Scientist: The target is the bacterial redox-sensing transcriptional repressor Rex: MLVKENKIGIGIITVPAESAQLMADLFVKNGITALWNFAPVRLNVPADVVVQNENLASSLAVLSQRIKQQKEK

The starting minibinder is: SAARALVKELVKLFRERNVEVLEVSPGYKIVKVSDDMVMEIESDNEVYISHKKVGIQIVIVYEGGNVEYTAERIFELLLDLGMIKIQN

The predicted pose of the binder on its target:
């Protein structure tokens, strides 16, 4: 799975906790820079990747704002 | 498939909330929401949502479970990003 060069990719993780980090790593390897994590685990990602955790934080507006900030670079 | 269930629920939400849907292909394989936006099932658990004018592609990996909740949260994201518009 590859994100096209001139688009912002958002990966949404709904896999079980034991698979979530592996999926996050695969998304990042394939150029995804924003992750929306529904799994009950904190993810370890590079500093330039934005993660919003549904099970730890409640606001969809936070994710939208972070995505918009990435676009405005 | 899990992907089909998710897209079906999204289409249901779009219709219930007066978001236009231009075309739904068999099995929800391709759903054309507008001239600029499409949702595509890529595998049993992968959905791509793209909008060419907003310039965002969302890649969803969904293994099942909580389909109504997951679709609701995705709907809210699509609305906040300006990818969908509620008609009258």
């Amino acid at each position: 799975m590859l994100v096209k060069e001139n688009k912002i990719g958002i990966g949404i993780i709904t896999v079980p906790a034991e698979s979530a980090q592996l999926m996050a790593d695969l998304f990042v390897k394939n150029g995804i820079t924003a992750l929306w994590n529904f799994a009950p685990v904190r993810l370890n990602v590079p500093a330039d990747v934005v993660v919003q955790n549904e099970n730890l934080a409640s606001s969809l507006a936070v994710l939208s704002q972070r995505i918009k900030q990435q676009k405005e670079k | 498939s899990a992907a089909r269930a998710l897209v079906k629920e999204l289409v249901k939400l779009f219709r219930e909330r007066n978001v236009e849907v231009l075309e739904v292909s068999p099995g929800y394989k391709i759903v054309k929401v507008s001239d600029d936006m499409v949702m595509e099932i890529e595998s049993d658990n992968e959905v791509y949502i793209s909008h060419k004018k907003v310039g965002i592609q969302i890649v969803i990996v969904y293994e099942g479970g909580n389909v109504e909740y997951t679709a609701e949260r995705i709907f809210e994201l699509l609305l906040d990003l300006g990818m969908i518009k509620i008609q009258n």

Colleague: Every structure and effect here is predicted, with no binding measurements involved.

Scientist: The first step changes the binder by V59→L and Y69→F. V59 pairs backbones with target I10 and I12 and contacts M1 and F27; Y69 rests against target F38. What happens?

Colleague: The variant is predicted to bind worse. No reliable pose emerges, so contacts cannot tell us which change is responsible.

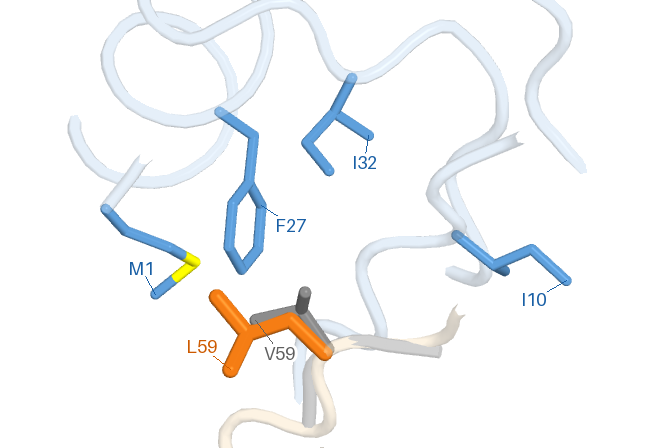
V59→L is overlaid on the earlier pose, old side chain gray and new orange, with target M1, I10, F27 and I32 in blue. Here and below, any dashes link polar atoms that lie close in one sampled model; the description keeps to bonds found in a majority of the models.

Scientist: And V59→L with L77→I, where the helical L77 touches target W36, L60 and L63?

Colleague: Predicted affinity is lower, again without a dependable pose. Leucine may fit poorly at binder position 59, but neither step isolates it.

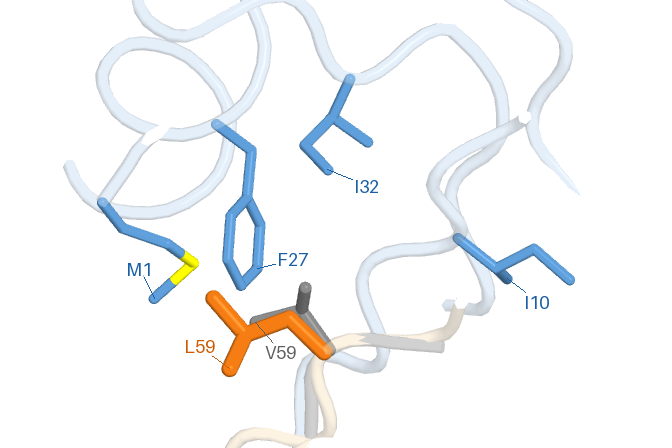
V59→L is overlaid on the earlier pose beside target M1, I10, F27 and I32.

Scientist: What about V61→A and T70→P? V61 hydrogen-bonds through its backbone to target I12 and T14 and contacts M23 and F27; T70 grazes target T14.

Colleague: This is predicted to bind better and becomes the incumbent. A61 keeps those contacts and adds a bond to the backbone of target T14, which P70 still grazes. The strand pairing may extend more easily, though either change could be responsible.

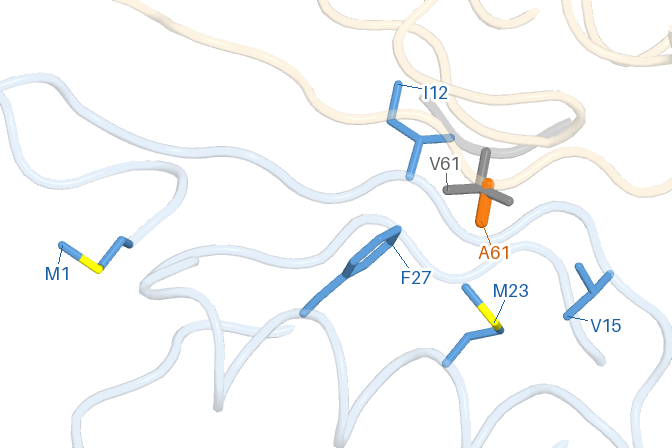
V61→A is shown with target I12, V15, M23 and F27.

Scientist: Next come Y62→F and L77→V. Loop residue Y62 brushes target T14, and L77 now leans on target W36.

Colleague: Predicted affinity decreases, and the pose is uncertain. Valine may be too short to cover target W36, though the lost tyrosine hydroxyl could also matter.

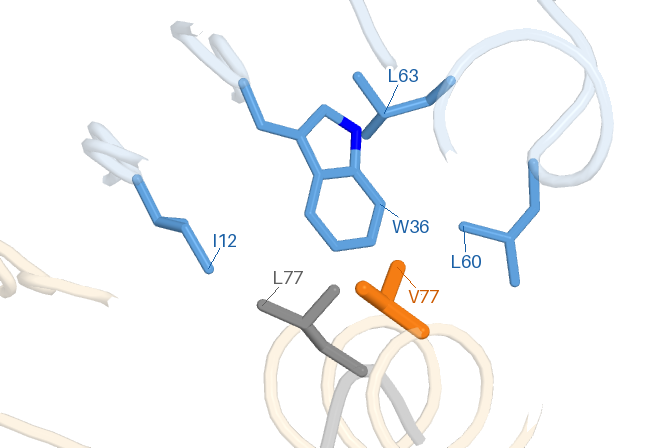
L77→V is shown with target I12, W36, L60 and L63.

Scientist: How about Q57→W and I58→W? Q57 touches target K7 and pairs backbones with I8 and I10; I58 lies against target I10 and I12.

Colleague: That is predicted to bind far worse, with no credible pose. Adjacent tryptophans probably crowd both faces of the pairing strand.

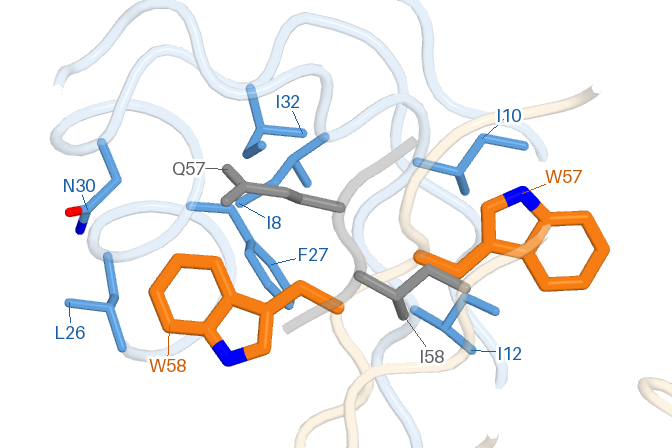
Q57→W and I58→W are shown with target I8, I10, I12 and F27.

Scientist: And D80→N with L81→A? D80 has no lasting target contact, and L81 only skims target I10.

Colleague: Predicted affinity is about the same, so the incumbent stays. Neither new residue holds a contact, suggesting that this end of the helix contributes little.

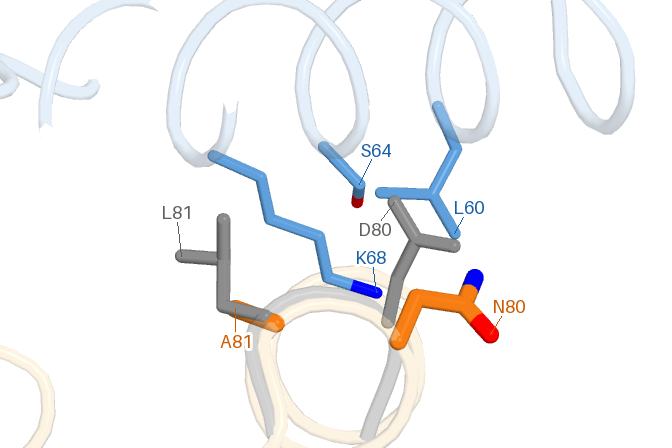
D80→N and L81→A are shown near target L60, S64 and K68, with the old binder overlaid on the new pose.

Scientist: What does I60→F do alone? I60 sits against target I12.

Colleague: It is predicted to be harmful. The pose is unresolved, but a rigid aromatic ring may not fit where isoleucine does.

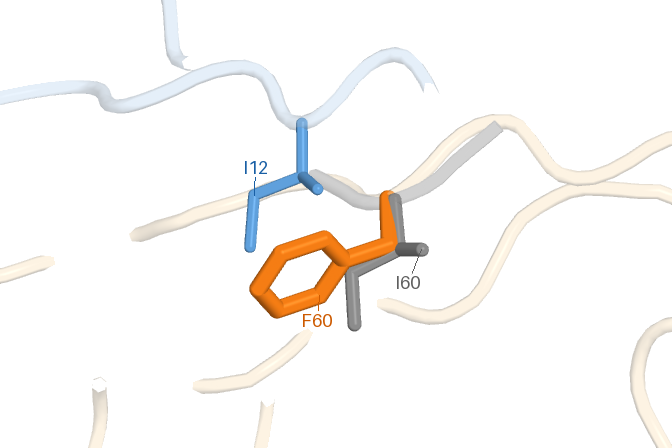
I60→F is overlaid on the earlier pose beside target I12.

Scientist: And A61→H? The alanine pairs backbones with target I12 and T14 and touches M23 and F27.

Colleague: By the model, this is less likely to bind. The strand slips: H61 pairs with target I10 and I12 and contacts F27 and I32, while binder I58 loses target I12. The larger, polar ring probably suits the original hydrophobic patch poorly.

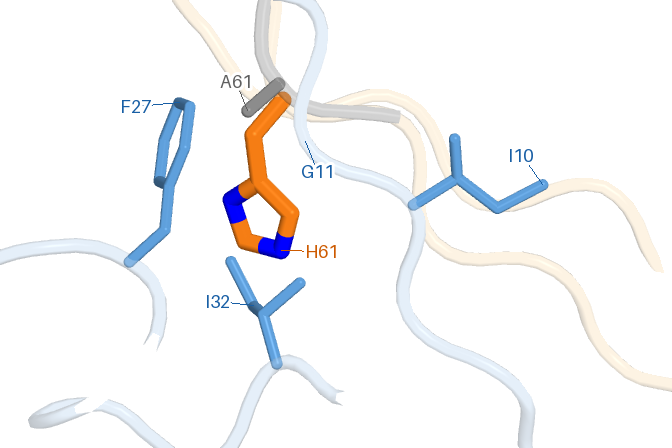
A61→H is shown with target I10, G11, F27 and I32, with the old binder overlaid on the new pose.

Scientist: Suppose A61→D, facing target M23 and F27, comes with L77→V, facing target W36?

Colleague: Predicted affinity is lower, and no trustworthy pose appears. Burying a charge among hydrophobic residues is probably costly, though the valine may contribute.

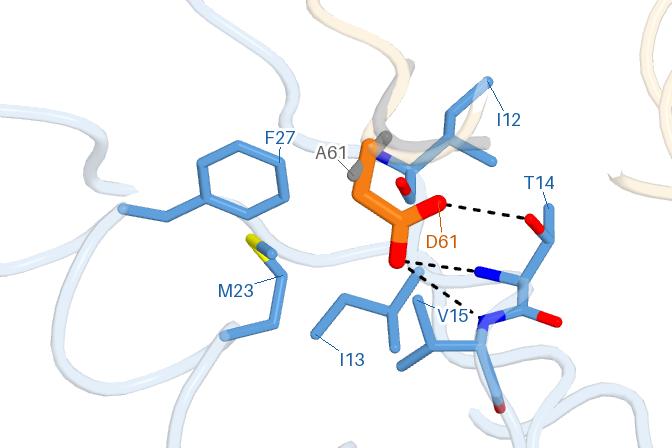
A61→D is shown with target I12, T14, M23 and F27.

Scientist: Then Q57→F and I74→M? Q57 lies along target K7, I8 and I10; I74 lightly touches target I12 and W36.

Colleague: The pair is predicted to bind worse. Without a settled pose, contacts offer no explanation.

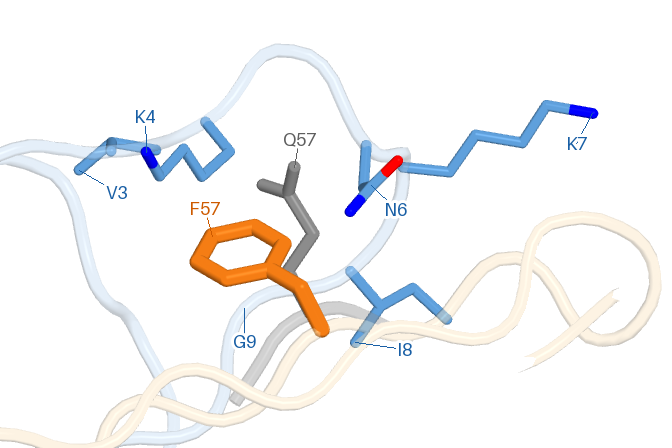
Q57→F is shown with target K4, N6, K7 and I8.

Scientist: What of A61→Y and L77→I, replacing the alanine against target M23 and F27 and the leucine against target W36?

Colleague: Predicted affinity decreases, leaving the placement uncertain. Tyrosine may be too bulky there, but its effect cannot be separated from isoleucine's.

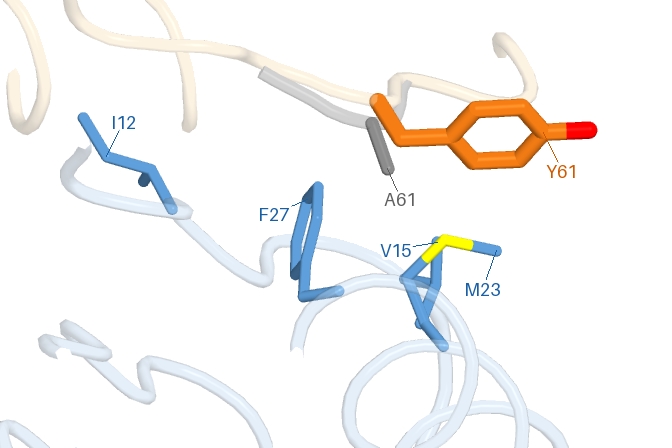
A61→Y is shown with target I12, V15, M23 and F27.

Scientist: And Y62→A alone? That tyrosine only brushes target T14.

Colleague: Predicted affinity increases, making this the incumbent. A62 grazes target T14 and V15; binder Y69 gains a hydrogen bond to target E54, while binder Q57 loses target K7. Removing a little-used ring may let the loop and helix settle.

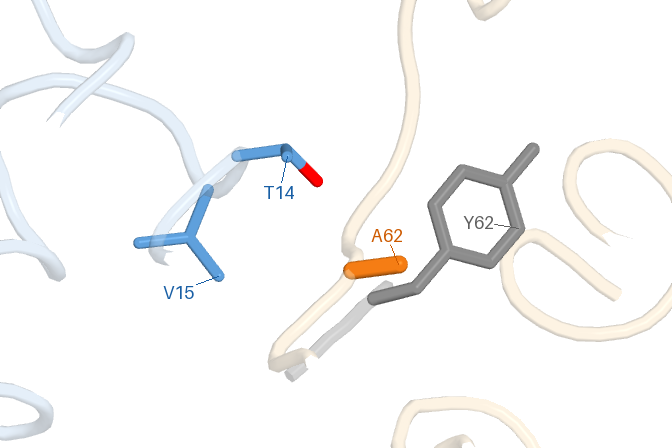
Y62→A is shown with target T14 and V15.

Scientist: What about A61→V with L77→F? A61 contacts target M23 and F27, and L77 contacts target W36.

Colleague: The combination is predicted to bind better and becomes the incumbent. The restored V61 keeps alanine's backbone bonds and contacts, adding target I13 and V15. F77 reaches target I10 as well as W36. Both plausibly fill hydrophobic space, so neither gets sole credit.

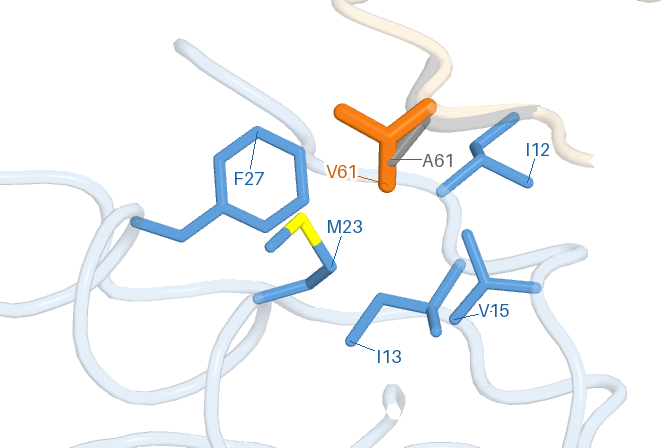
A61→V is shown with target I13, V15, M23 and F27.

Scientist: Now V61→N and Y69→F. V61 occupies that hydrophobic patch, while Y69 touches target F38 and hydrogen-bonds to E54.

Colleague: Predicted affinity is far lower, with no convincing pose. Asparagine brings a polar amide to a greasy surface, and phenylalanine lacks the hydroxyl for bonding to target E54; either could hurt.

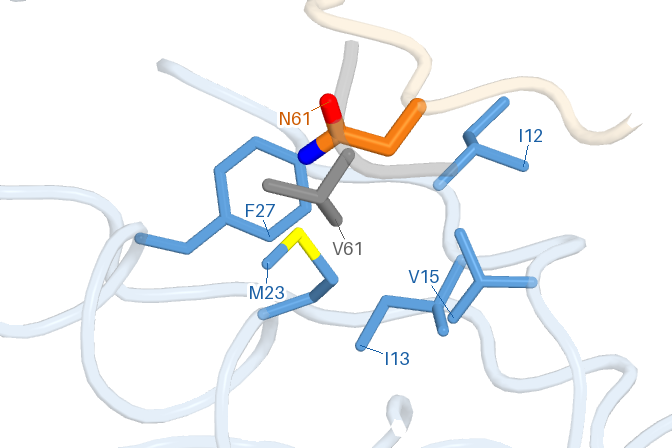
V61→N is shown with target I13, V15, M23 and F27.

Scientist: And Q57→F with V59→L? Q57 pairs with target I8 and I10; V59 pairs with target I10 and I12 and touches F27.

Colleague: The model makes this far less likely to bind and gives no reliable pose. Larger side chains may obstruct the close approach that strand pairing needs.

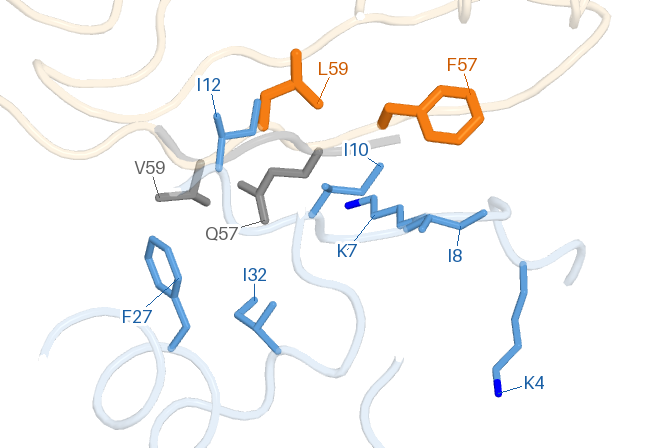
Q57→F and V59→L are shown with target I8, I10, I12 and F27.

Scientist: How about L6→I, in the binder's first helix, and N66→G, in a loop? Neither original residue steadily contacts the target.

Colleague: Together they are predicted to be helpful, and both are kept. Neither new residue holds a target contact, so the interface does not explain it. An effect on the binder's own fold is possible.

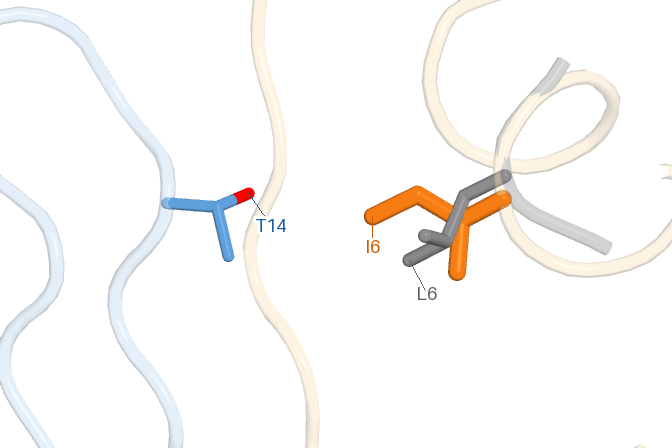
L6→I is shown with target T14.

Scientist: Which design is best overall?

Colleague: The incumbent carrying L6→I, Y62→A, N66→G, T70→P and L77→F, which is predicted to bind far better than the start: SAARAIVKELVKLFRERNVEVLEVSPGYKIVKVSDDMVMEIESDNEVYISHKKVGIQIVIVAEGGGVEYPAERIFEFLLDLGMIKIQN

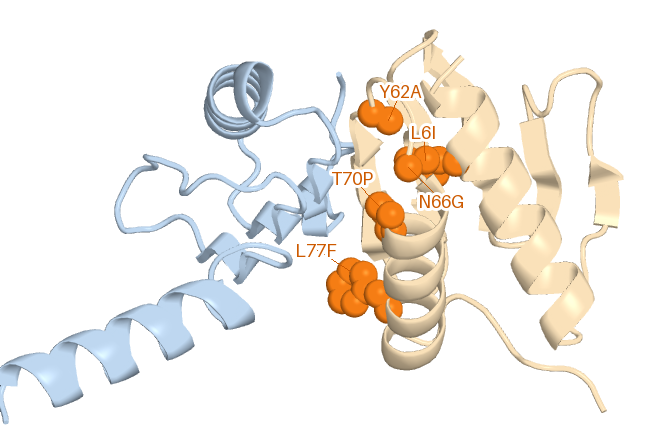
The final complex shows the target in pale blue and the binder in pale orange, with side chains that differ from the start as orange spheres.

Scientist: What does this target want from a binder?

Colleague: The predictions favor a binder strand whose G55, Q57, V59 and V61 pair backbones with target I8, I10, I12 and T14. Modest aliphatic side chains suit it: I58 and I60 against target I12, V59 against target F27, and V61 among target I13, V15, M23 and F27.

From the binder's helix, they favor Y69 and R73 for contact with target F38 and, respectively, a hydrogen bond and a salt bridge to target E54. Binder P70 rests on target T14 and F38, and aromatic F77 covers target I10 and W36. In the binder's loop, small alanine is preferred at 62.

They disfavor aromatics at binder positions 57, 58 and 60, leucine at 59, bulky or polar residues at 61, phenylalanine at 69, and valine or isoleucine at 77. Of those warnings, only I60→F and A61→H rest on single changes; the others come from pairs and are less certain.